A histidine in a short loop between two strands is the most distinctive residue of the site considered here, on an NfeD-like C-terminal domain-containing protein from a Deltaproteobacteria bacterium. The binder is an antibody Fv, with heavy and light chains each numbered sequentially. All structures and effects on binding described below are computed predictions, not laboratory measurements.

Target sequence: MAIFESLANSLKVLAVGDRVKVTLRPEIGRFPNPMEGQITQKDDSGSFSLKTEHGIIRVSAGDILSITRLTVA

Starting design: VH: QVQLVQSGAEVQKPGASVKVSCKASGYTFTKGQMNWVRQATGQGLEWMGWMFLFDGDTGYAQKFQGRVTLTRNTSISTAYMELTSLRSEDTAVYYCATNPPSYDTSGNILYYWGQGTLVTVSS VL: DIQLTQSPSSLSASVGDSVTITCRASQGIYGFLAWYQQRPGKVPEVLIYAASTLASGVPSRFSGSGSGTDFTLTISSLQPEDVATYYCQKTYGKPLTFGQGTRLEIK

A model of the two together, with the target as the first chain:
Amino acid sequence: MAIFESLANSLKVLAVGDRVKVTLRPEIGRFPNPMEGQITQKDDSGSFSLKTEHGIIRVSAGDILSITRLTVA
Amino acid sequence: QVQLVQSGAEVQKPGASVKVSCKASGYTFTKGQMNWVRQATGQGLEWMGWMFLFDGDTGYAQKFQGRVTLTRNTSISTAYMELTSLRSEDTAVYYCATNPPSYDTSGNILYYWGQGTLVTVSS
Amino acid sequence: DIQLTQSPSSLSASVGDSVTITCRASQGIYGFLAWYQQRPGKVPEVLIYAASTLASGVPSRFSGSGSGTDFTLTISSLQPEDVATYYCQKTYGKPLTFGQGTRLEIK
């Protein structure tokens, strides 16, 4: 419950331009995990695109175990 | 339908520069990245660099660092590759290639290719 | 930079044969490997990405496998139109290095 509500709240408040750290479900093995990147596109389905050192990665909300907005260092 | 259309063939002398254009259609230009790849006659494929089209951020292969510059004009959905200080060994076909983001094809895959632009460098 | 080495550099086979091309990375790249086909006089086209996922419209006789450092492209029941040079490409980070290519000829 708390993890589910926290993820839903995080996805709702994230915006294009935000840098994030995304931890994917372990069974998603085609990307580095966790990933860091900048959100470049966000749509109504909860999917978003990240600019990463590995290119533009499309992330589905269903693949996410956790996501955290990163602060500028 | 995604399409990348490149500018026409170029002939240049050593020491000159060339700028190749790549006009994209059939997708939202700024949602992906544009890659540039070259191929000398009878040779393999050589990655030159990419640009993230959202913000113009670039990455270059070390071999081309300092000689290649990638730019874009988002209002006309066009990417550009400029190569300076040309040498005869820069004679090649230059391709733009992209992968508009989707779940199963996102990342650095070169899914759609332009038709190629022959650049000939001769004295 | 991570290097990709393809084997063999060239091969000749008959229609109906099964052929295998390998790509070896000098360091692990997870499943971030793509395969491209370039027919004579044509632009390259993606066959396989993410090591094993078949691109849209590609015949099912093409398959890919591997992870980490060792990858294979298999063409079952070779057809005349499969005459091409095949390239693997690292899609993990930059540079997006290509293998040196494998030329396939039909007897």

The target's H54 and G55 lie between strands carrying K51 and I56 to R58, with a second loop, R30 to P32, nearby. Initially, heavy D55 and D57 form salt bridges with target K51, while heavy F52 rests against target K51, G55 and I56. Heavy Q33, S106, G107 and N108 hydrogen-bond to the target backbone, and light F32 and Y92 cover the second loop. Each round mutates the incumbent, the best design so far.

## Round 1: heavy N108R

Heavy N108R, in CDR-H3, is predicted to bind far worse than the starting design. The asparagine hydrogen-bonds to the backbone of target H54, whereas arginine yields no reliable pose. A long, charged side chain probably cannot be accommodated so close to the loop.

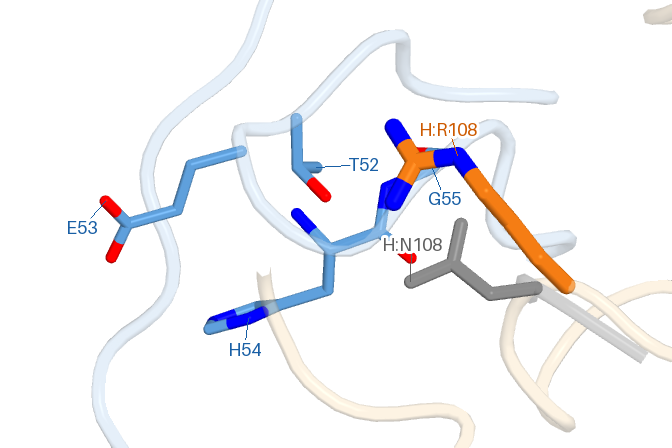
Heavy N108R near target T52 to G55, with the old side chain gray, the new one orange and target residues blue. Only one of the repeated predictions is pictured each time, with dashes for its possible hydrogen bonds; the description keeps to bonds found in a majority of the models.

## Round 2: light L96P

With light L96P, in CDR-L3, the modelled interaction gets stronger, and this design becomes the incumbent. Neither residue touches the target consistently. However, heavy W50 now meets target G55, and heavy N108 bonds to the target H54 backbone through its own backbone instead. Proline restricts backbone rotation and may help position the neighbouring loops.

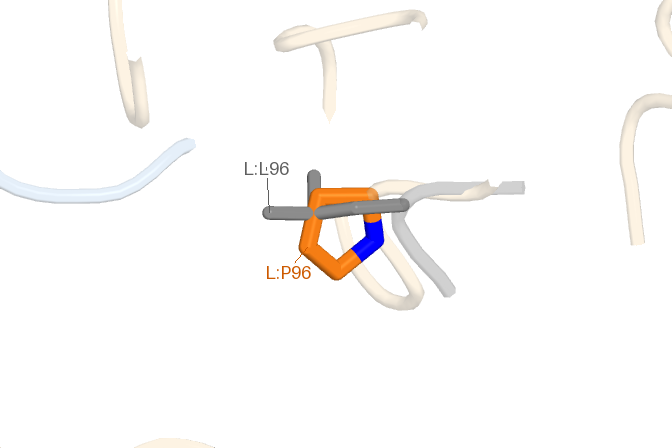
Light L96P, with no target residue close enough to be drawn.

## Round 3: heavy S106G

Heavy S106G, in CDR-H3, underperforms in silico. In the incumbent the serine lies against target F31, which glycine only grazes, and the backbone bond between heavy N108 and target H54 disappears. Removing the side chain plausibly costs both contact surface and loop rigidity.

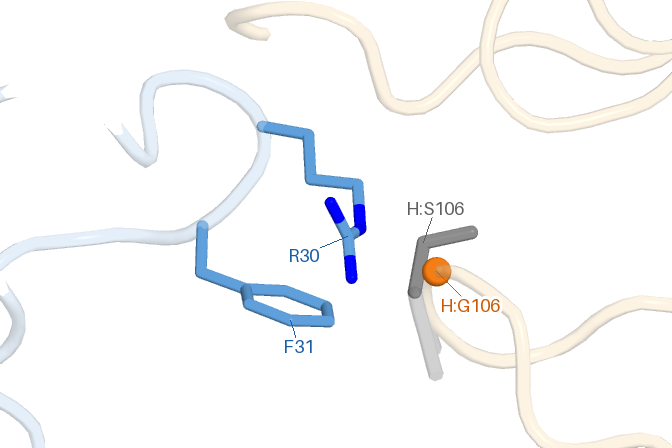
Heavy S106G beside target R30 and F31.

## Round 4: light K94N

The CDR-L3 mutation light K94N is less likely to bind, by the model. Lysine and asparagine both just brush target E53. Heavy Y103 gains contact with target R58, but heavy N108 loses its backbone bond. Lysine may offer a loose attraction to the glutamate that neutral asparagine lacks.

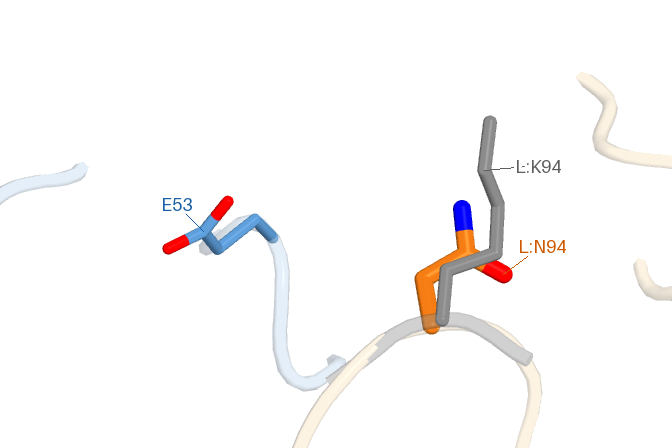
Light K94N beside target E53.

## Round 5: heavy D55E

Heavy D55E, in CDR-H2, is predicted to bind much more weakly. Aspartate makes a salt bridge with target K51, while the glutamate variant has no dependable pose. Since the charge is unchanged, the extra methylene group is the likely difficulty.

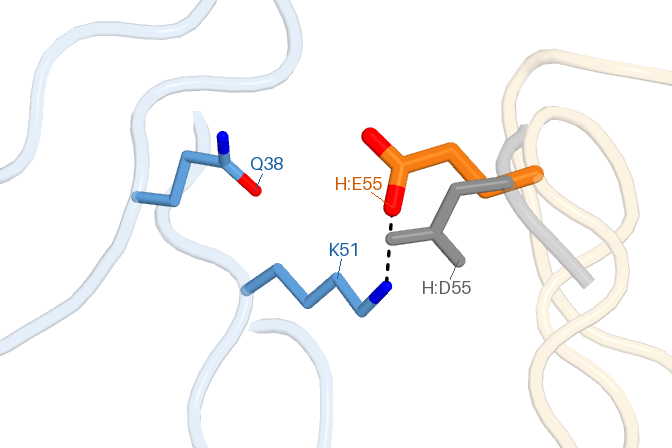
Heavy D55E with target Q38 and K51.

## Round 6: heavy T105D

The modelled interaction gets weaker with heavy T105D, in CDR-H3. Threonine makes marginal contact with target F31, and aspartate holds no lasting contact despite nearby arginines. The heavy N108 backbone bond is lost again, suggesting a shift in the loop.

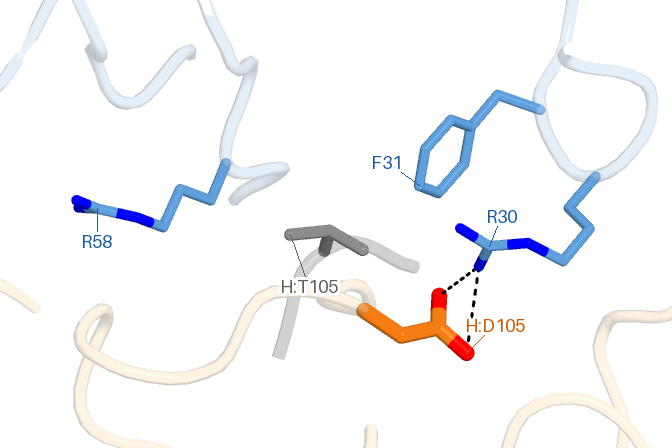
Heavy T105D near target R30, F31 and R58.

## Round 7: heavy D57S

Heavy D57S, in CDR-H2, is predicted to bind worse. Aspartate both leans on target K51 and pairs with its charge, whereas serine offers only a hydrogen bond. A neutral hydroxyl appears to be a poorer partner for this lysine than a carboxylate.

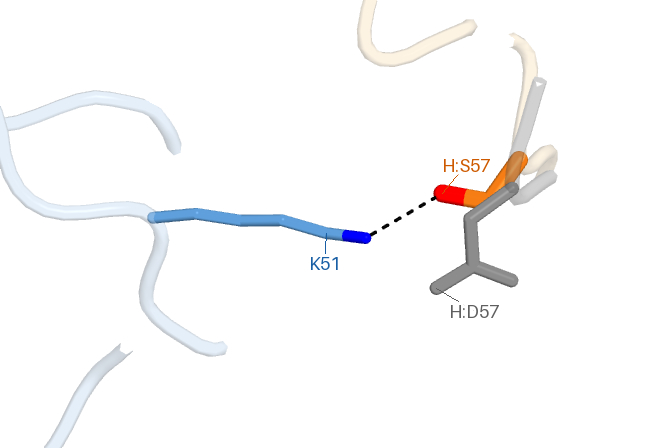
Heavy D57S facing target K51.

## Round 8: heavy Y103E/light T91V

Heavy Y103E/light T91V, in CDR-H3 and CDR-L3, outperforms the incumbent in silico and replaces it. The tyrosine has no stable target contact, but the glutamate residue hydrogen-bonds through its backbone to target R30 and touches target S60. Light position 91 skims target H54 both before and after. An acid may suit the arginines nearby, but neither mutation can be credited separately.

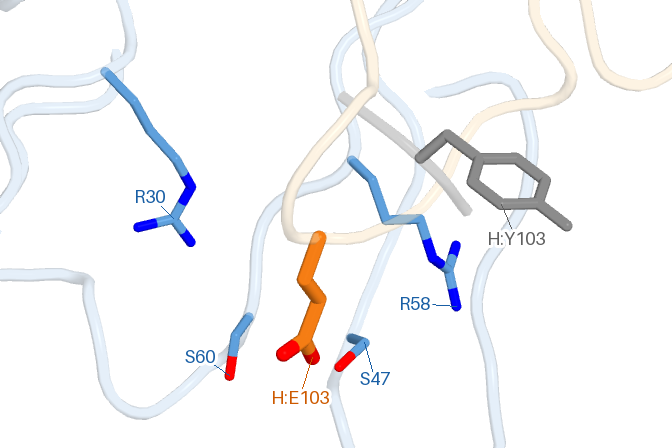
Heavy Y103E near target R30, S47, R58 and S60, with the old binder laid onto the new pose.

## Round 9: heavy E103Y/light P95T

Heavy E103Y/light P95T is far less likely to bind, by the model. The restored tyrosine touches target S60 but lacks the bond to target R30. Light position 95 stays clear of the target, yet light Y92 loses contact with target P32. Removing the proline may loosen CDR-L3, although its effect cannot be separated from the reversion.

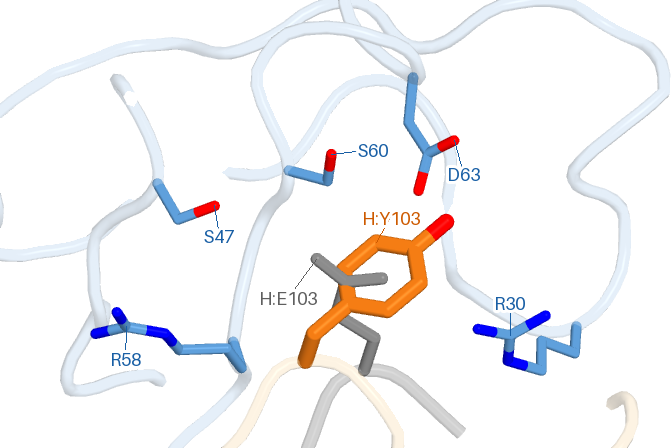
Heavy E103Y among target R30, S47, R58, S60 and D63.

## Round 10: heavy D55E

Tried on the current incumbent, heavy D55E is again predicted to bind far worse. This time glutamate keeps the salt bridge with target K51, but neighbouring heavy F54 parts from target T40. The longer acid may reach the lysine only by displacing CDR-H2, so a preserved salt bridge need not mean a preserved fit.

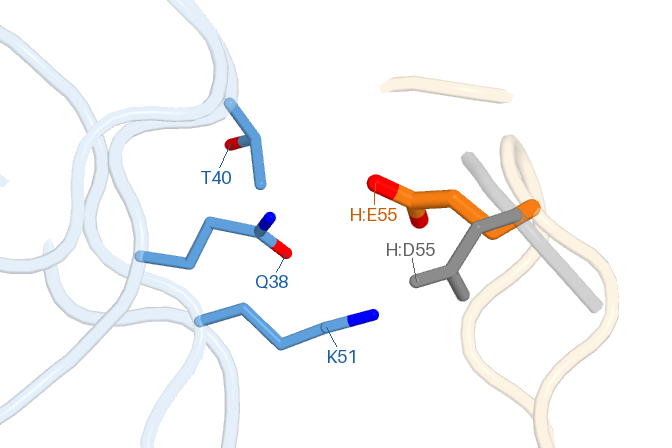
Heavy D55E with target Q38, T40 and K51.

## Round 11: heavy F52V

Heavy F52V, in CDR-H2, is predicted to bind more weakly. Phenylalanine spans target K51, G55 and I56, while valine misses the glycine. Heavy Q33 gains packing against target I56, but heavy W50 loses it against target H54, as does heavy D57 against target K51. A broad ring seems better able to cover the exposed backbone at a glycine.

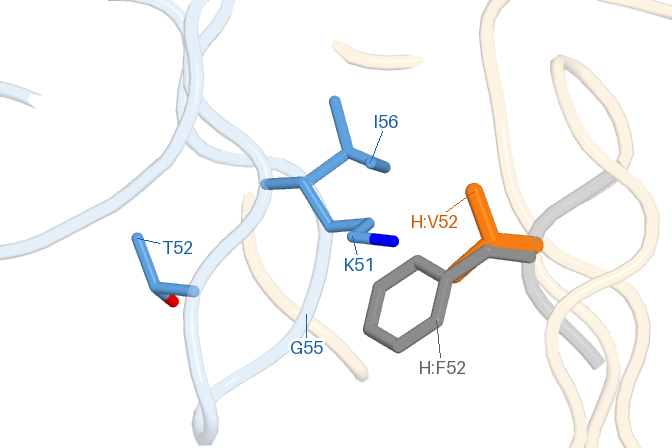
Heavy F52V against target K51, T52, G55 and I56.

## Round 12: heavy F52T

With heavy F52T, the modelled interaction gets much weaker. Like valine, threonine reaches target K51 and I56 but not G55, and heavy W50 again leaves target H54. The two replacements are similar in shape, so the larger penalty may come from placing a hydroxyl against a nonpolar patch.

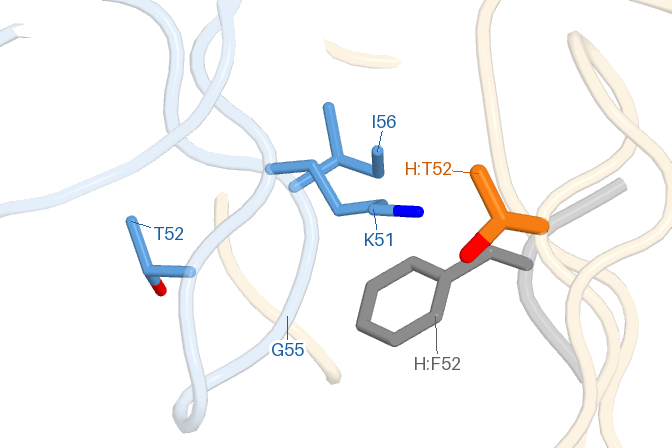
Heavy F52T against target K51, T52, G55 and I56.

## Round 13: heavy F54L

Heavy F54L, in CDR-H2, is predicted to bind more tightly and becomes the incumbent. Both side chains rest on target T40, and heavy P101 now also meets target R58. The smaller leucine may let the antibody settle closer, though the local contact alone does not explain the gain.

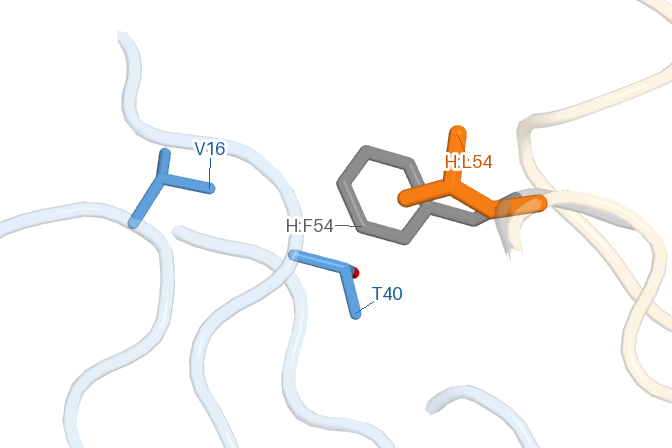
Heavy F54L near target V16 and T40.

## Round 14: heavy F52L/G107S

Heavy F52L/G107S underperforms by a wide margin in silico. No credible pose remains to show the ring's former packing or the backbone bond between heavy G107 and target I56. Leucine may cover too little, or serine may crowd the strand, and either could be responsible.

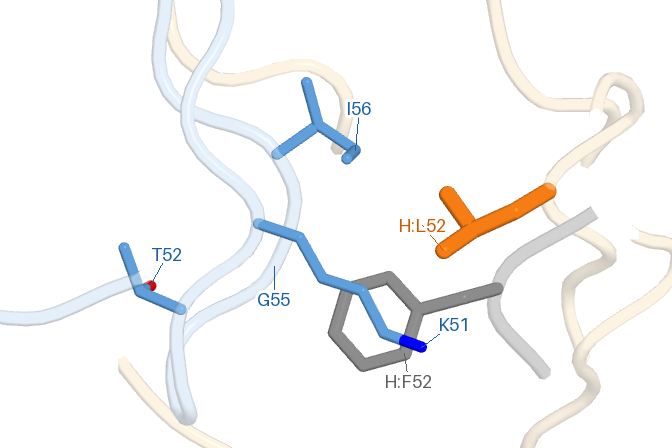
Heavy F52L with target K51, T52, G55 and I56.

## Round 15: heavy W50H

Heavy W50H, in CDR-H2, is predicted to bind much worse. Tryptophan lies across target E53, H54 and G55, whereas histidine maintains no contact. Heavy L54 also leaves target T40, and heavy P101 leaves target R58. The smaller, more polar ring probably fails to support the loop.

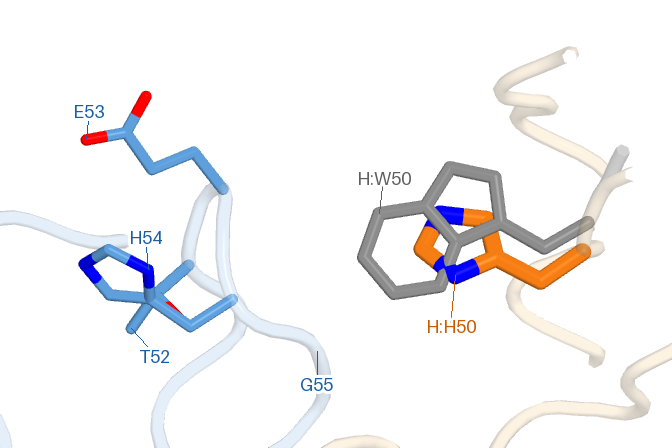
Heavy W50H beside target T52 to G55.

## Round 16: heavy P101M

Heavy P101M, in CDR-H3, is much less likely to bind, by the model. Proline touches target I56 and R58, but methionine keeps only I56. Also lost are the packing of heavy W50 on target E53 and of heavy S106 on target R58, and the heavy N108 backbone bond. Such widespread losses suggest that proline holds CDR-H3 in shape.

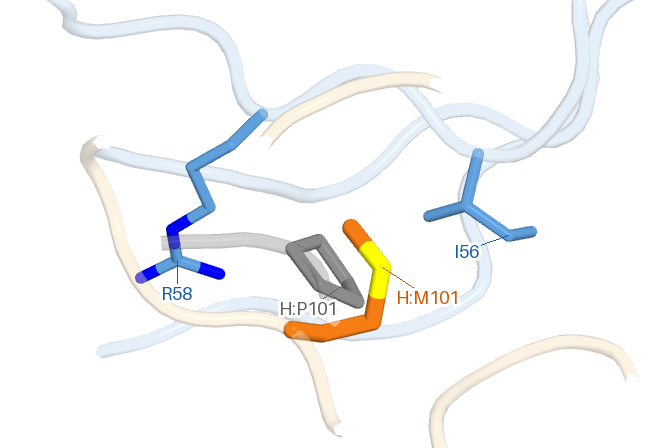
Heavy P101M beside target I56 and R58.

## What the target wants from a binder

The best design is that of round 13, carrying heavy F54L/Y103E and light T91V/L96P. It is predicted to bind far better than the starting design, with a confidently modelled interface.

Final design: VH: QVQLVQSGAEVQKPGASVKVSCKASGYTFTKGQMNWVRQATGQGLEWMGWMFLLDGDTGYAQKFQGRVTLTRNTSISTAYMELTSLRSEDTAVYYCATNPPSEDTSGNILYYWGQGTLVTVSS VL: DIQLTQSPSSLSASVGDSVTITCRASQGIYGFLAWYQQRPGKVPEVLIYAASTLASGVPSRFSGSGSGTDFTLTISSLQPEDVATYYCQKVYGKPPTFGQGTRLEIK

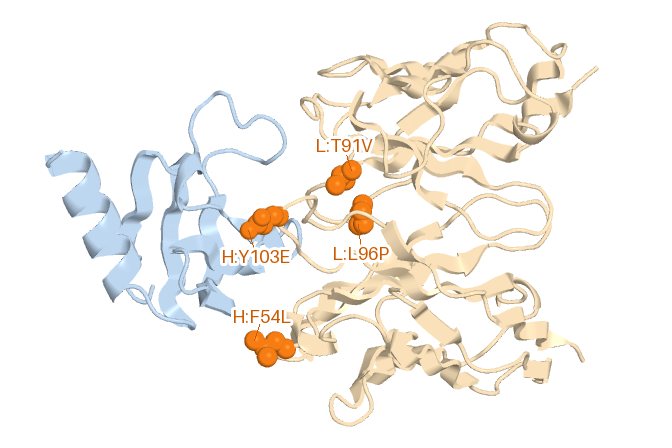
The final complex, with the target pale blue, the binder pale orange and side chains that differ from the start as orange spheres.

The predictions favor large aromatics at heavy W50 and F52 to cover the target from K51 to I56, and aspartates at heavy D55 and D57 to pair with target K51. Against target T40, leucine is preferred to phenylalanine at heavy 54. The target backbone at H54, I56 and R58 takes hydrogen bonds from heavy Q33 and the compact S106, G107 and N108, while light G93 also bonds to target H54. Light F32 and Y92, never varied, supply aromatic cover for target R30 to P32.

Proline is favored at heavy 101 and light 96, probably for loop shape, and heavy E103 with light V91 is supported only as a pair. The model argues against shrinking the central aromatics, lengthening heavy D55, neutralizing heavy D57 or light K94, and placing aspartate at heavy 105, glycine at heavy 106 or arginine at heavy 108.